The starting design is a nanobody that sits against a DUF2185 domain-containing protein from Sphingobacterium, using all three CDR loops and part of its framework. Every structure and binding effect described here is computed, with nothing measured.

Target sequence: MELINYFSDANEAVLTTSFVLNKTDQITRVYHHLEDGMWEFISDRAVEESDYKVISMEEILNTDEELLSLSDMERGFFAYRKEPNGTFEIKPSIL

Starting nanobody: EVQLVESGGGLVQPGGSLRLSCAASGRTSSILYMAWYRQAPGKGRELVAGILSNGITYYADSVKGRFTISRDNAKNTLYLQMNSLRPEDTAVYYCAAVLLRPRPSSPSGQPRLVYWGQGTLVTVSS

Predicted structure:
């Protein structure tokens, strides 16, 4: 059964990086973490703790239309695309 | 390994205040963020507030303006100041610490490394 309040999560805090927000990088990895329920929208770049930012789910979804297909991705899954602007492949996380 | 111990919960009347503490010990290096979660009876655990290692804070809409998260790095302690408490704030409050893991060169769904405290009960009732 799907949650009716799924769109109310649009204000949910999600993690990203300064490189994604300033458009230096495009999103290639998306995680919906099982352990704490946090969403993480990042690139392939190795980053430090200081590079992380928090924004709303609505704001990050507005950056790329392909992200809308992931809004229903359950906890414990991640999505990856090899090419920027490519189609995401969704897989369960390794436990 | 990180150990987290919450304290400061209790019974309080509506409109009252409480301050929760979470003392962190062990290997606290590389913490990406610490957060407070809560779980009301019969409900799932939900995010209340978090603070990144760089000081950025975030809050659930239901607590914005009433709760304040802070961290004392010298004492390695996370705080949650809860004001204007309401009966719906009644829950067990959990402290969490989430560590940053290096990204592998290939994509993977590596498990998130999260440490949880045992929780502290907050009851808001007349």
């Amino acid at each position: 059964m799907e949650l009716i309040n799924y769109f109310s999560d649009a204000n949910e805090a999600v993690l990203t990086t300064s490189f994604v927000l300033n458009k230096t990088d495009q999103i290639t990895r998306v995680y919906h973490h099982l352990e704490d329920g946090m969403w993480e929208f990042i690139s392939d770049r190795a980053v430090e703790e200081s590079d992380y930012k928090v924004i709303s789910m609505e704001e990050i979804l507005n950056t790329d239309e392909e992200l809308l297909s992931l809004s229903d991705m359950e906890r414990g899954f991640f999505a990856y695309r090899k090419e920027p602007n490519g189609t995401f492949e969704i897989k369960p996380s390794i436990l | 390994e990180v150990q987290l111990v919450e304290s400061g919960g209790g019974l309080v009347q509506p409109g009252g205040s409480l301050r929760l503490s979470c003392a962190a010990s062990g290997r606290t290096s590389s913490i990406l963020y610490m957060a407070w979660y809560r779980q009301a009876p019969g409900k799932g655990r939900e995010l209340v507030a978090g603070i990144l290692s760089n000081g950025i804070t975030y809050y659930a809409d239901s607590v914005k303006g009433r709760f304040t998260i802070s961290r004392d790095n010298a004492k390695n302690t996370l705080y949650l100041q809860m004001n204007s408490l309401r009966p719906e704030d009644t829950a067990v409050y959990y402290c969490a610490a989430v560590l940053l893991r290096p990204r592998p060169s290939s994509p993977s769904g590596q498990p998130r490394l999260v440490y949880w405290g045992q929780g502290t009960l907050v009851t808001v009732s007349s």

Numbering runs sequentially along each chain, without an antibody scheme. In CDR1, Leu32 rests against target Glu49 and Tyr52, while Tyr33 hydrogen-bonds to target Asp36. CDR2 covers the target strand from Tyr52 to Val54, and the long CDR3 reaches from target Glu48 to Tyr80 and Ile94. Framework residues Tyr37 and Trp116 also meet target Asp36.

Round 1: What happens when binder Ser30 changes to Gly and Leu100 to Phe?

Prediction: The pair is expected to help, and this becomes the running best. Position 30 in CDR1 still only grazes target Glu49. In CDR3, Phe100 meets the same target residues as leucine did: Glu48, Glu49 and Tyr52. Its broader ring may cover them better, though neither change is tested alone.

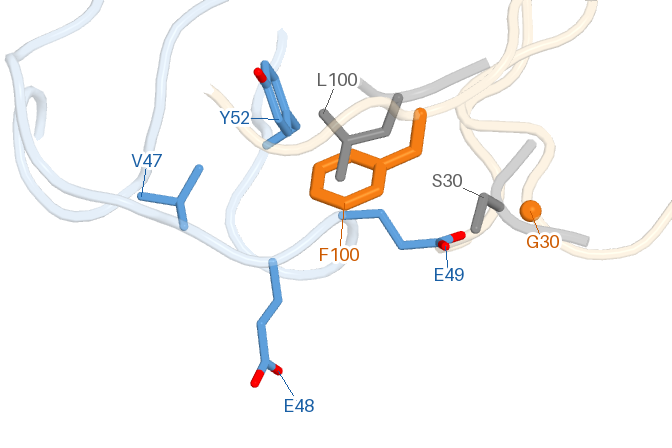
Leu100 to Phe and Ser30 to Gly near target Glu48, Glu49 and Tyr52, with old side chains gray, new ones orange and target residues blue. Dashes in these pictures mark polar contacts in a single prediction; the description keeps to bonds found in a majority of the models.

Round 2: How about Leu32 to Val with Ser108 to Gln?

Prediction: Binding comes out much weaker in the model. The shorter Val32 keeps target Glu49 but loses target Tyr52. In CDR3, Gln108 trades a backbone hydrogen bond with target Tyr31 for contact with target Phe78 and Ile94. CDR2 also loses its hold on target Tyr52, suggesting that the disturbance spreads.

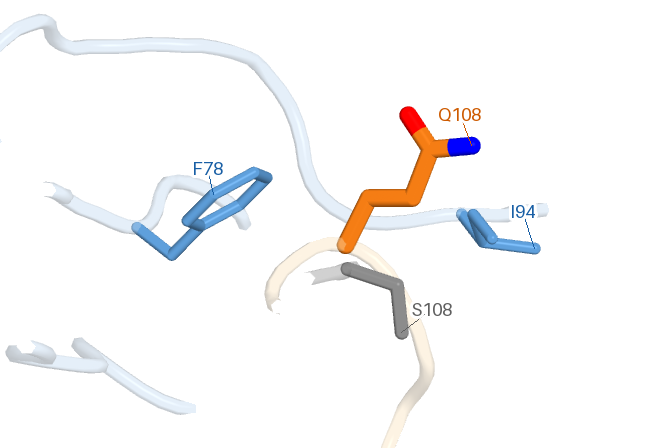
Ser108 to Gln beside target Phe78 and Ile94.

Round 3: What comes of Leu52 to Tyr and Arg103 to Asn?

Prediction: These are expected to hurt badly, and the nanobody cannot be placed reliably. Binder Leu52 normally nestles among target Leu15, Tyr52, Lys53 and Val54, where tyrosine may be too bulky. Neutral asparagine also cannot replace the salt bridge from Arg103 in CDR3 to target Glu40.

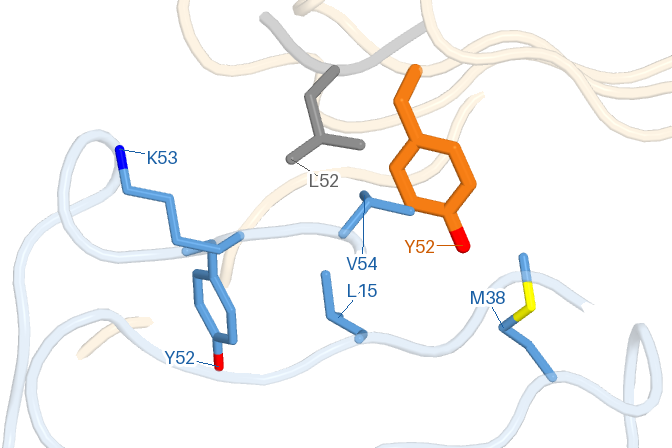
Leu52 to Tyr among target Leu15, Tyr52, Lys53 and Val54.

Round 4: What if Phe100 returns to Leu while Ser105 changes to Gly?

Prediction: Computed binding is weaker. Gly105 keeps CDR3's backbone hydrogen bond with target Arg29, and Leu100 keeps the ring's partners, though binder Val114 leaves target Asp36. A smaller contact surface or a floppier loop could be responsible.

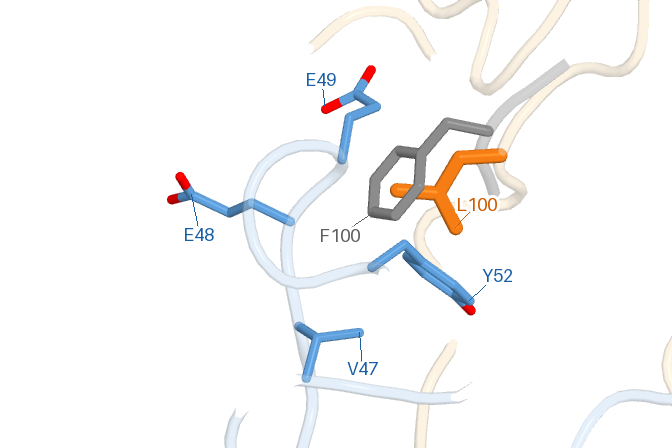
Phe100 to Leu near target Glu48, Glu49 and Tyr52.

Round 5: And Phe100 to Leu with Pro107 to Ser?

Prediction: This pairing is also expected to hurt. Leu100 loses target Glu48, and Ser107 gives up the proline's contact with target Tyr80. Two setbacks sharing Leu100 suggest a preference for phenylalanine without proving it.

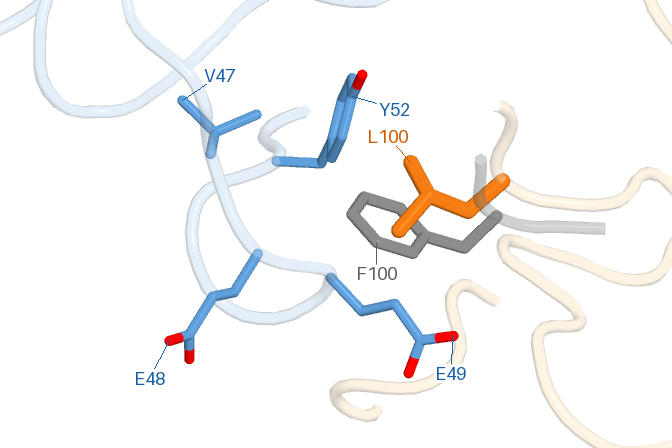
Phe100 to Leu beside target Val47, Glu48, Glu49 and Tyr52.

Round 6: How does the design take Ile31 to Lys and Arg112 to Ser?

Prediction: Modelled binding is far weaker, with no dependable placement. Ile31 in CDR1 only brushes target Glu49, whereas Arg112 in CDR3 lies against target His33 and forms salt bridges with target Asp36 and Glu40. Removing the positive charge from that acidic patch seems the likelier cause.

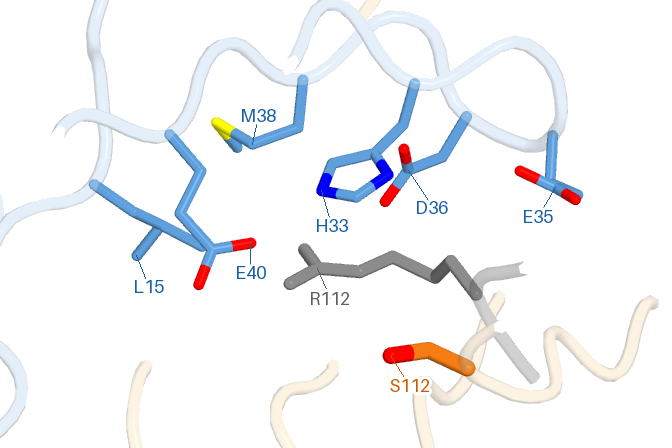
Arg112 to Ser, overlaid on the earlier pose, near target His33, Asp36 and Glu40.

Round 7: What about Tyr33 to Thr with Pro107 to Ala?

Prediction: The changes are expected to hurt greatly, leaving the complex uncertain. Tyr33 lays its ring against target Leu15 and Met38 while hydrogen-bonding to target Asp36. Threonine is probably too short to do both, and losing the proline beside target Tyr80 may add to the cost.

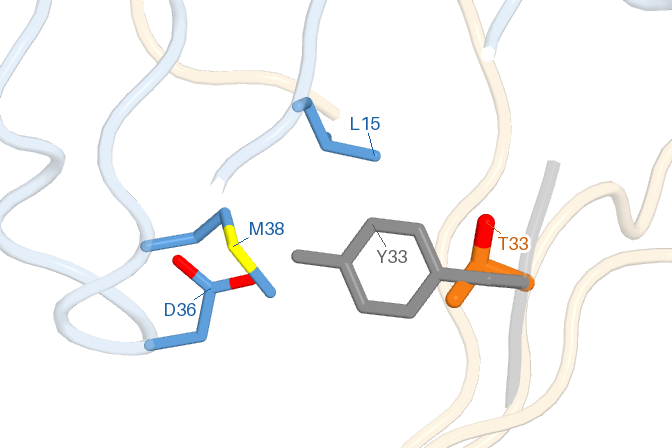
Tyr33 to Thr, overlaid on the earlier pose, near target Leu15, Asp36 and Met38.

Round 8: What does Leu52 to Asp do alone?

Prediction: Expected binding is much weaker, and no convincing arrangement emerges. Aspartate would put a charge where the leucine meets target Leu15 and Val54, greasy neighbors that probably cannot repay the cost of stripping away its water.

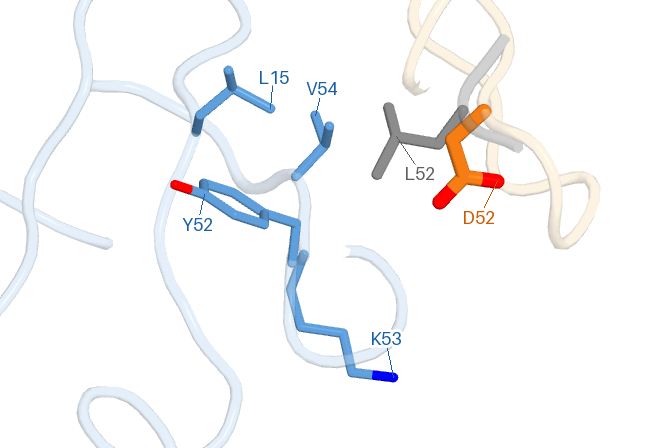
Leu52 to Asp, overlaid on the earlier pose, among target Leu15, Tyr52, Lys53 and Val54.

Round 9: How does Leu32 to Met fare?

Prediction: It is expected to hurt. Methionine retains target Tyr52 but loses target Glu49. Both side chains are hydrophobic, so leucine's branched shape may simply fit better.

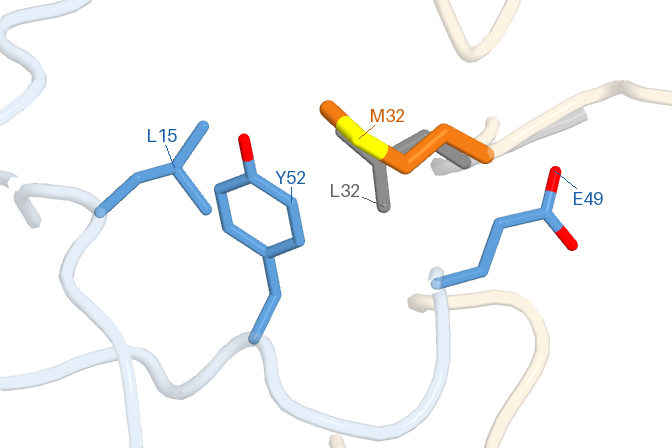
Leu32 to Met beside target Leu15, Glu49 and Tyr52.

Round 10: What follows from Arg112 to Tyr?

Prediction: Computed binding weakens sharply, and the nanobody's position is unresolved. A tyrosine might lie against target His33, but it has no positive charge to offer target Asp36 and Glu40.

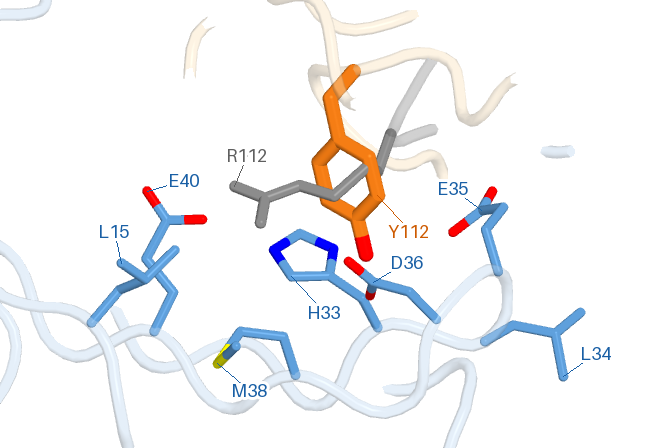
Arg112 to Tyr, overlaid on the earlier pose, near target His33, Asp36 and Glu40.

Round 11: And Arg112 to Lys?

Prediction: This is expected to hurt too, though less severely. Lysine keeps target His33 and the salt bridge to target Glu40, but loses the bridge to target Asp36 and a backbone hydrogen bond with target Glu35. Charge appears to do part of the job, with arginine's broad, forked tip reaching more partners.

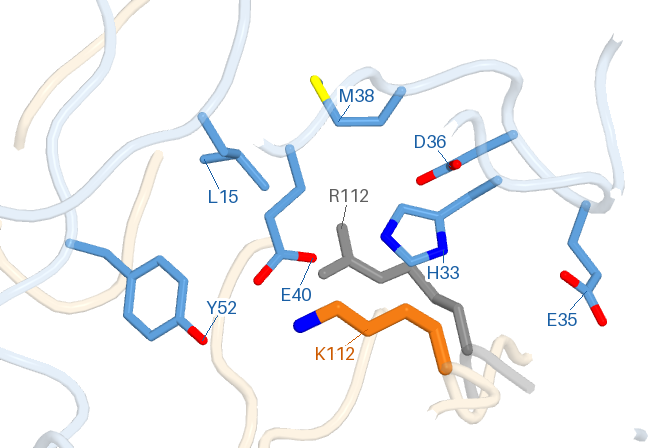
Arg112 to Lys near target His33, Glu35, Asp36 and Glu40.

Round 12: What is the effect of Gln110 to Glu?

Prediction: Modelled binding is stronger, so Glu110 joins Gly30 and Phe100 in the running best. This CDR3 glutamine had no steady partner, and glutamate only skims target Tyr31. Binder Arg112 gains a hydrogen bond to target Tyr52, so the benefit may be indirect, through the way the loop settles.

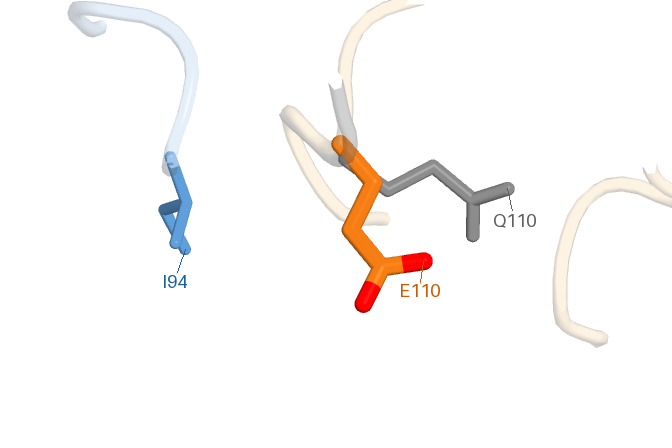
Gln110 to Glu, shown with target Ile94.

Round 13: What if CDR2 takes Asn54 to Val and Tyr58 to His?

Prediction: Together they are expected to hurt. Val54 touches target Ser50, but its side chain cannot make asparagine's hydrogen bonds to the backbone of target Ser50 and Tyr52. His58 gains a hydrogen bond to the backbone of target Asn11 while losing target Met38. Binder Tyr33 also lets go of target Leu15 and Asp36, so several losses could contribute.

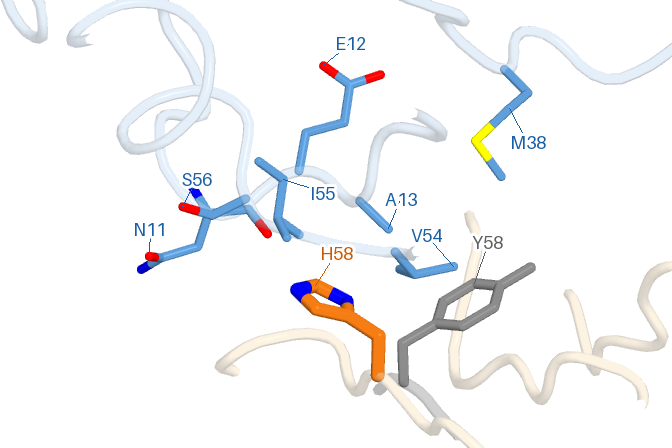
Tyr58 to His near target Asn11, Ala13, Met38 and Val54.

Round 14: How about Asn54 to Gln by itself?

Prediction: Expected binding is about the same, and the change is not kept. The longer amide still hydrogen-bonds to the backbone of target Tyr52, though no longer to target Ser50, suggesting some latitude here.

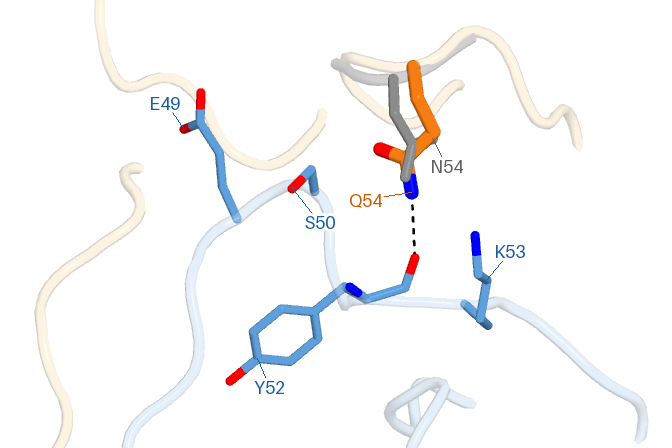
Asn54 to Gln beside target Ser50, Tyr52 and Lys53.

Round 15: What does Ser106 to Asp bring?

Prediction: It is expected to hurt considerably. Serine lightly touches target Arg29, yet aspartate forms no salt bridge there and has no steady partner. Binder Pro107 gains contacts, while binder Arg103 and Ser108 lose theirs with target Tyr31, and Arg112 loses its bond to target Tyr52. The new charge may rearrange CDR3 unfavorably.

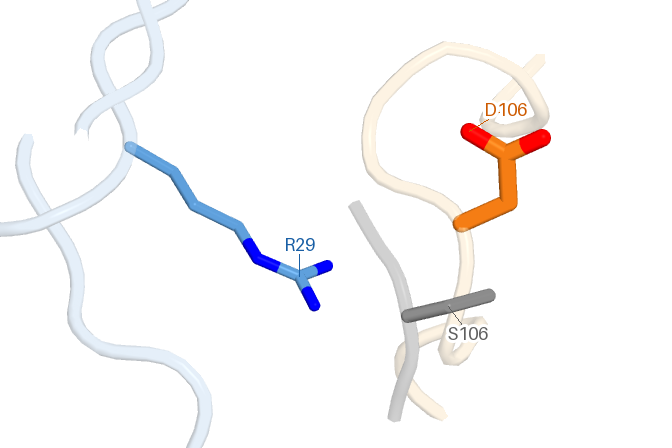
Ser106 to Asp near target Arg29.

Round 16: What happens with Leu32 to Tyr?

Prediction: Computed binding is far weaker, without a trustworthy bound structure. The space beside target Glu49 and Tyr52 may be too tight for a ring, consistent with a site that suits leucine's particular shape.

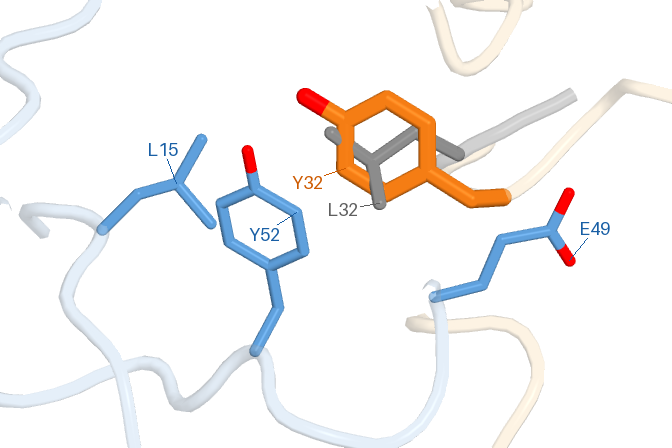
Leu32 to Tyr, overlaid on the earlier pose, beside target Leu15, Glu49 and Tyr52.

Round 17: How do Leu52 to Gln and Ser105 to Gly fare?

Prediction: They are expected to hurt a great deal, and the binding arrangement is unclear. Glycine may loosen CDR3 near target Arg29, but the stronger suspect is a polar amide facing target Leu15 and Val54, since every replacement for binder Leu52 accompanies a large setback.

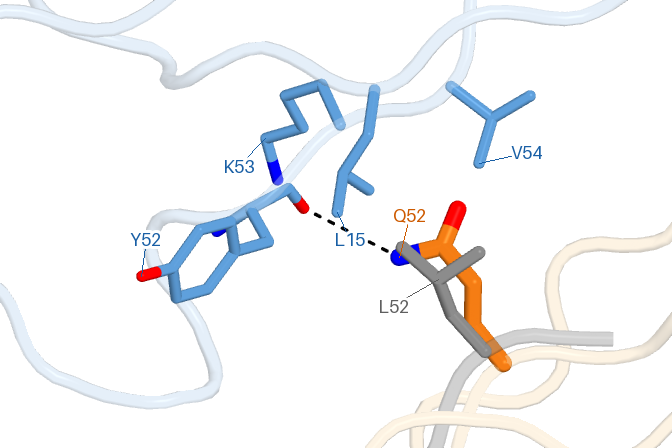
Leu52 to Gln, overlaid on the earlier pose, among target Leu15, Tyr52, Lys53 and Val54.

Round 18: What about Arg103 to Asn with Ser106 to Tyr?

Prediction: Modelled binding is weaker. Arg103 lies along target Tyr31 and Ile42, hydrogen-bonds to target His33 and pairs with target Glu40. Asparagine swaps all that for a hydrogen bond to the backbone of target Arg45, plausibly a poor trade. Tyr106, like serine, only grazes target Arg29.

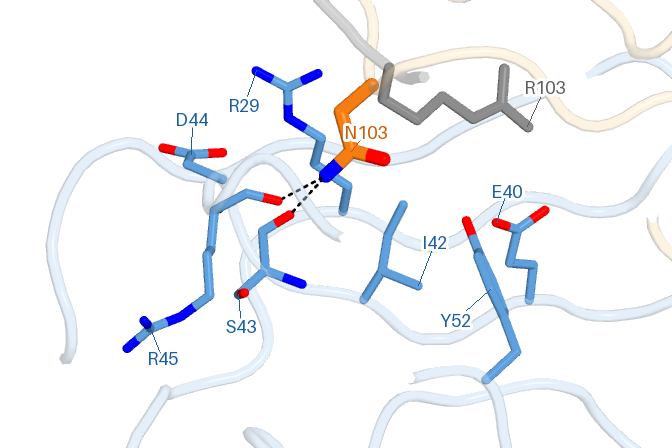
Arg103 to Asn near target Glu40, Ile42 and Arg45.

Round 19: What comes of Ser29 to Phe with Asn54 to Gln?

Prediction: The combination is expected to help, and both changes enter the running best. Gln54 now rests against target Ser50 without asparagine's hydrogen bonds, and position 29 in CDR1 has no steady target contact before or after. Since Gln54 alone makes little difference, Phe29 or the pairing seems responsible, but the contacts do not explain why.

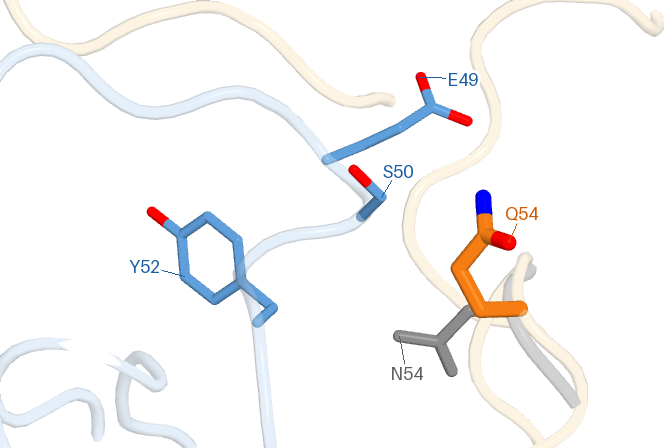
Asn54 to Gln beside target Glu49, Ser50 and Tyr52.

That design is the best overall, with much stronger predicted binding than the start and a confidently modelled interface. It carries Ser29 to Phe, Ser30 to Gly, Asn54 to Gln, Leu100 to Phe and Gln110 to Glu.

Final nanobody: EVQLVESGGGLVQPGGSLRLSCAASGRTFGILYMAWYRQAPGKGRELVAGILSQGITYYADSVKGRFTISRDNAKNTLYLQMNSLRPEDTAVYYCAAVLFRPRPSSPSGEPRLVYWGQGTLVTVSS

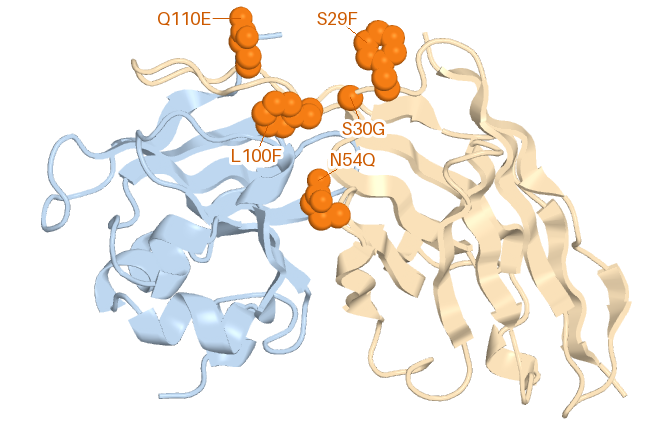
The final complex, with the target pale blue, the binder pale orange and side chains that differ from the start as orange spheres.

Against this target, the predictions favor closely fitted hydrophobic side chains around target Tyr52: leucine at binder positions 32 and 52, and probably phenylalanine at 100. By target His33 and Glu40 they favor arginine at 112, where even lysine falls short. Paired changes also support keeping binder Arg103 by that acidic patch, and binder Tyr33 across target Leu15, Met38 and Asp36.

At the edges, binder position 54 accepts either amide, and Glu110 is favored, as is Phe29 alongside Gln54, despite little direct contact from 110 or 29. The changes to avoid are reshaping binder Leu32, putting polar or bulky groups at 52, removing the charge at 112, and placing aspartate at 106, however inviting the nearby target arginine looks.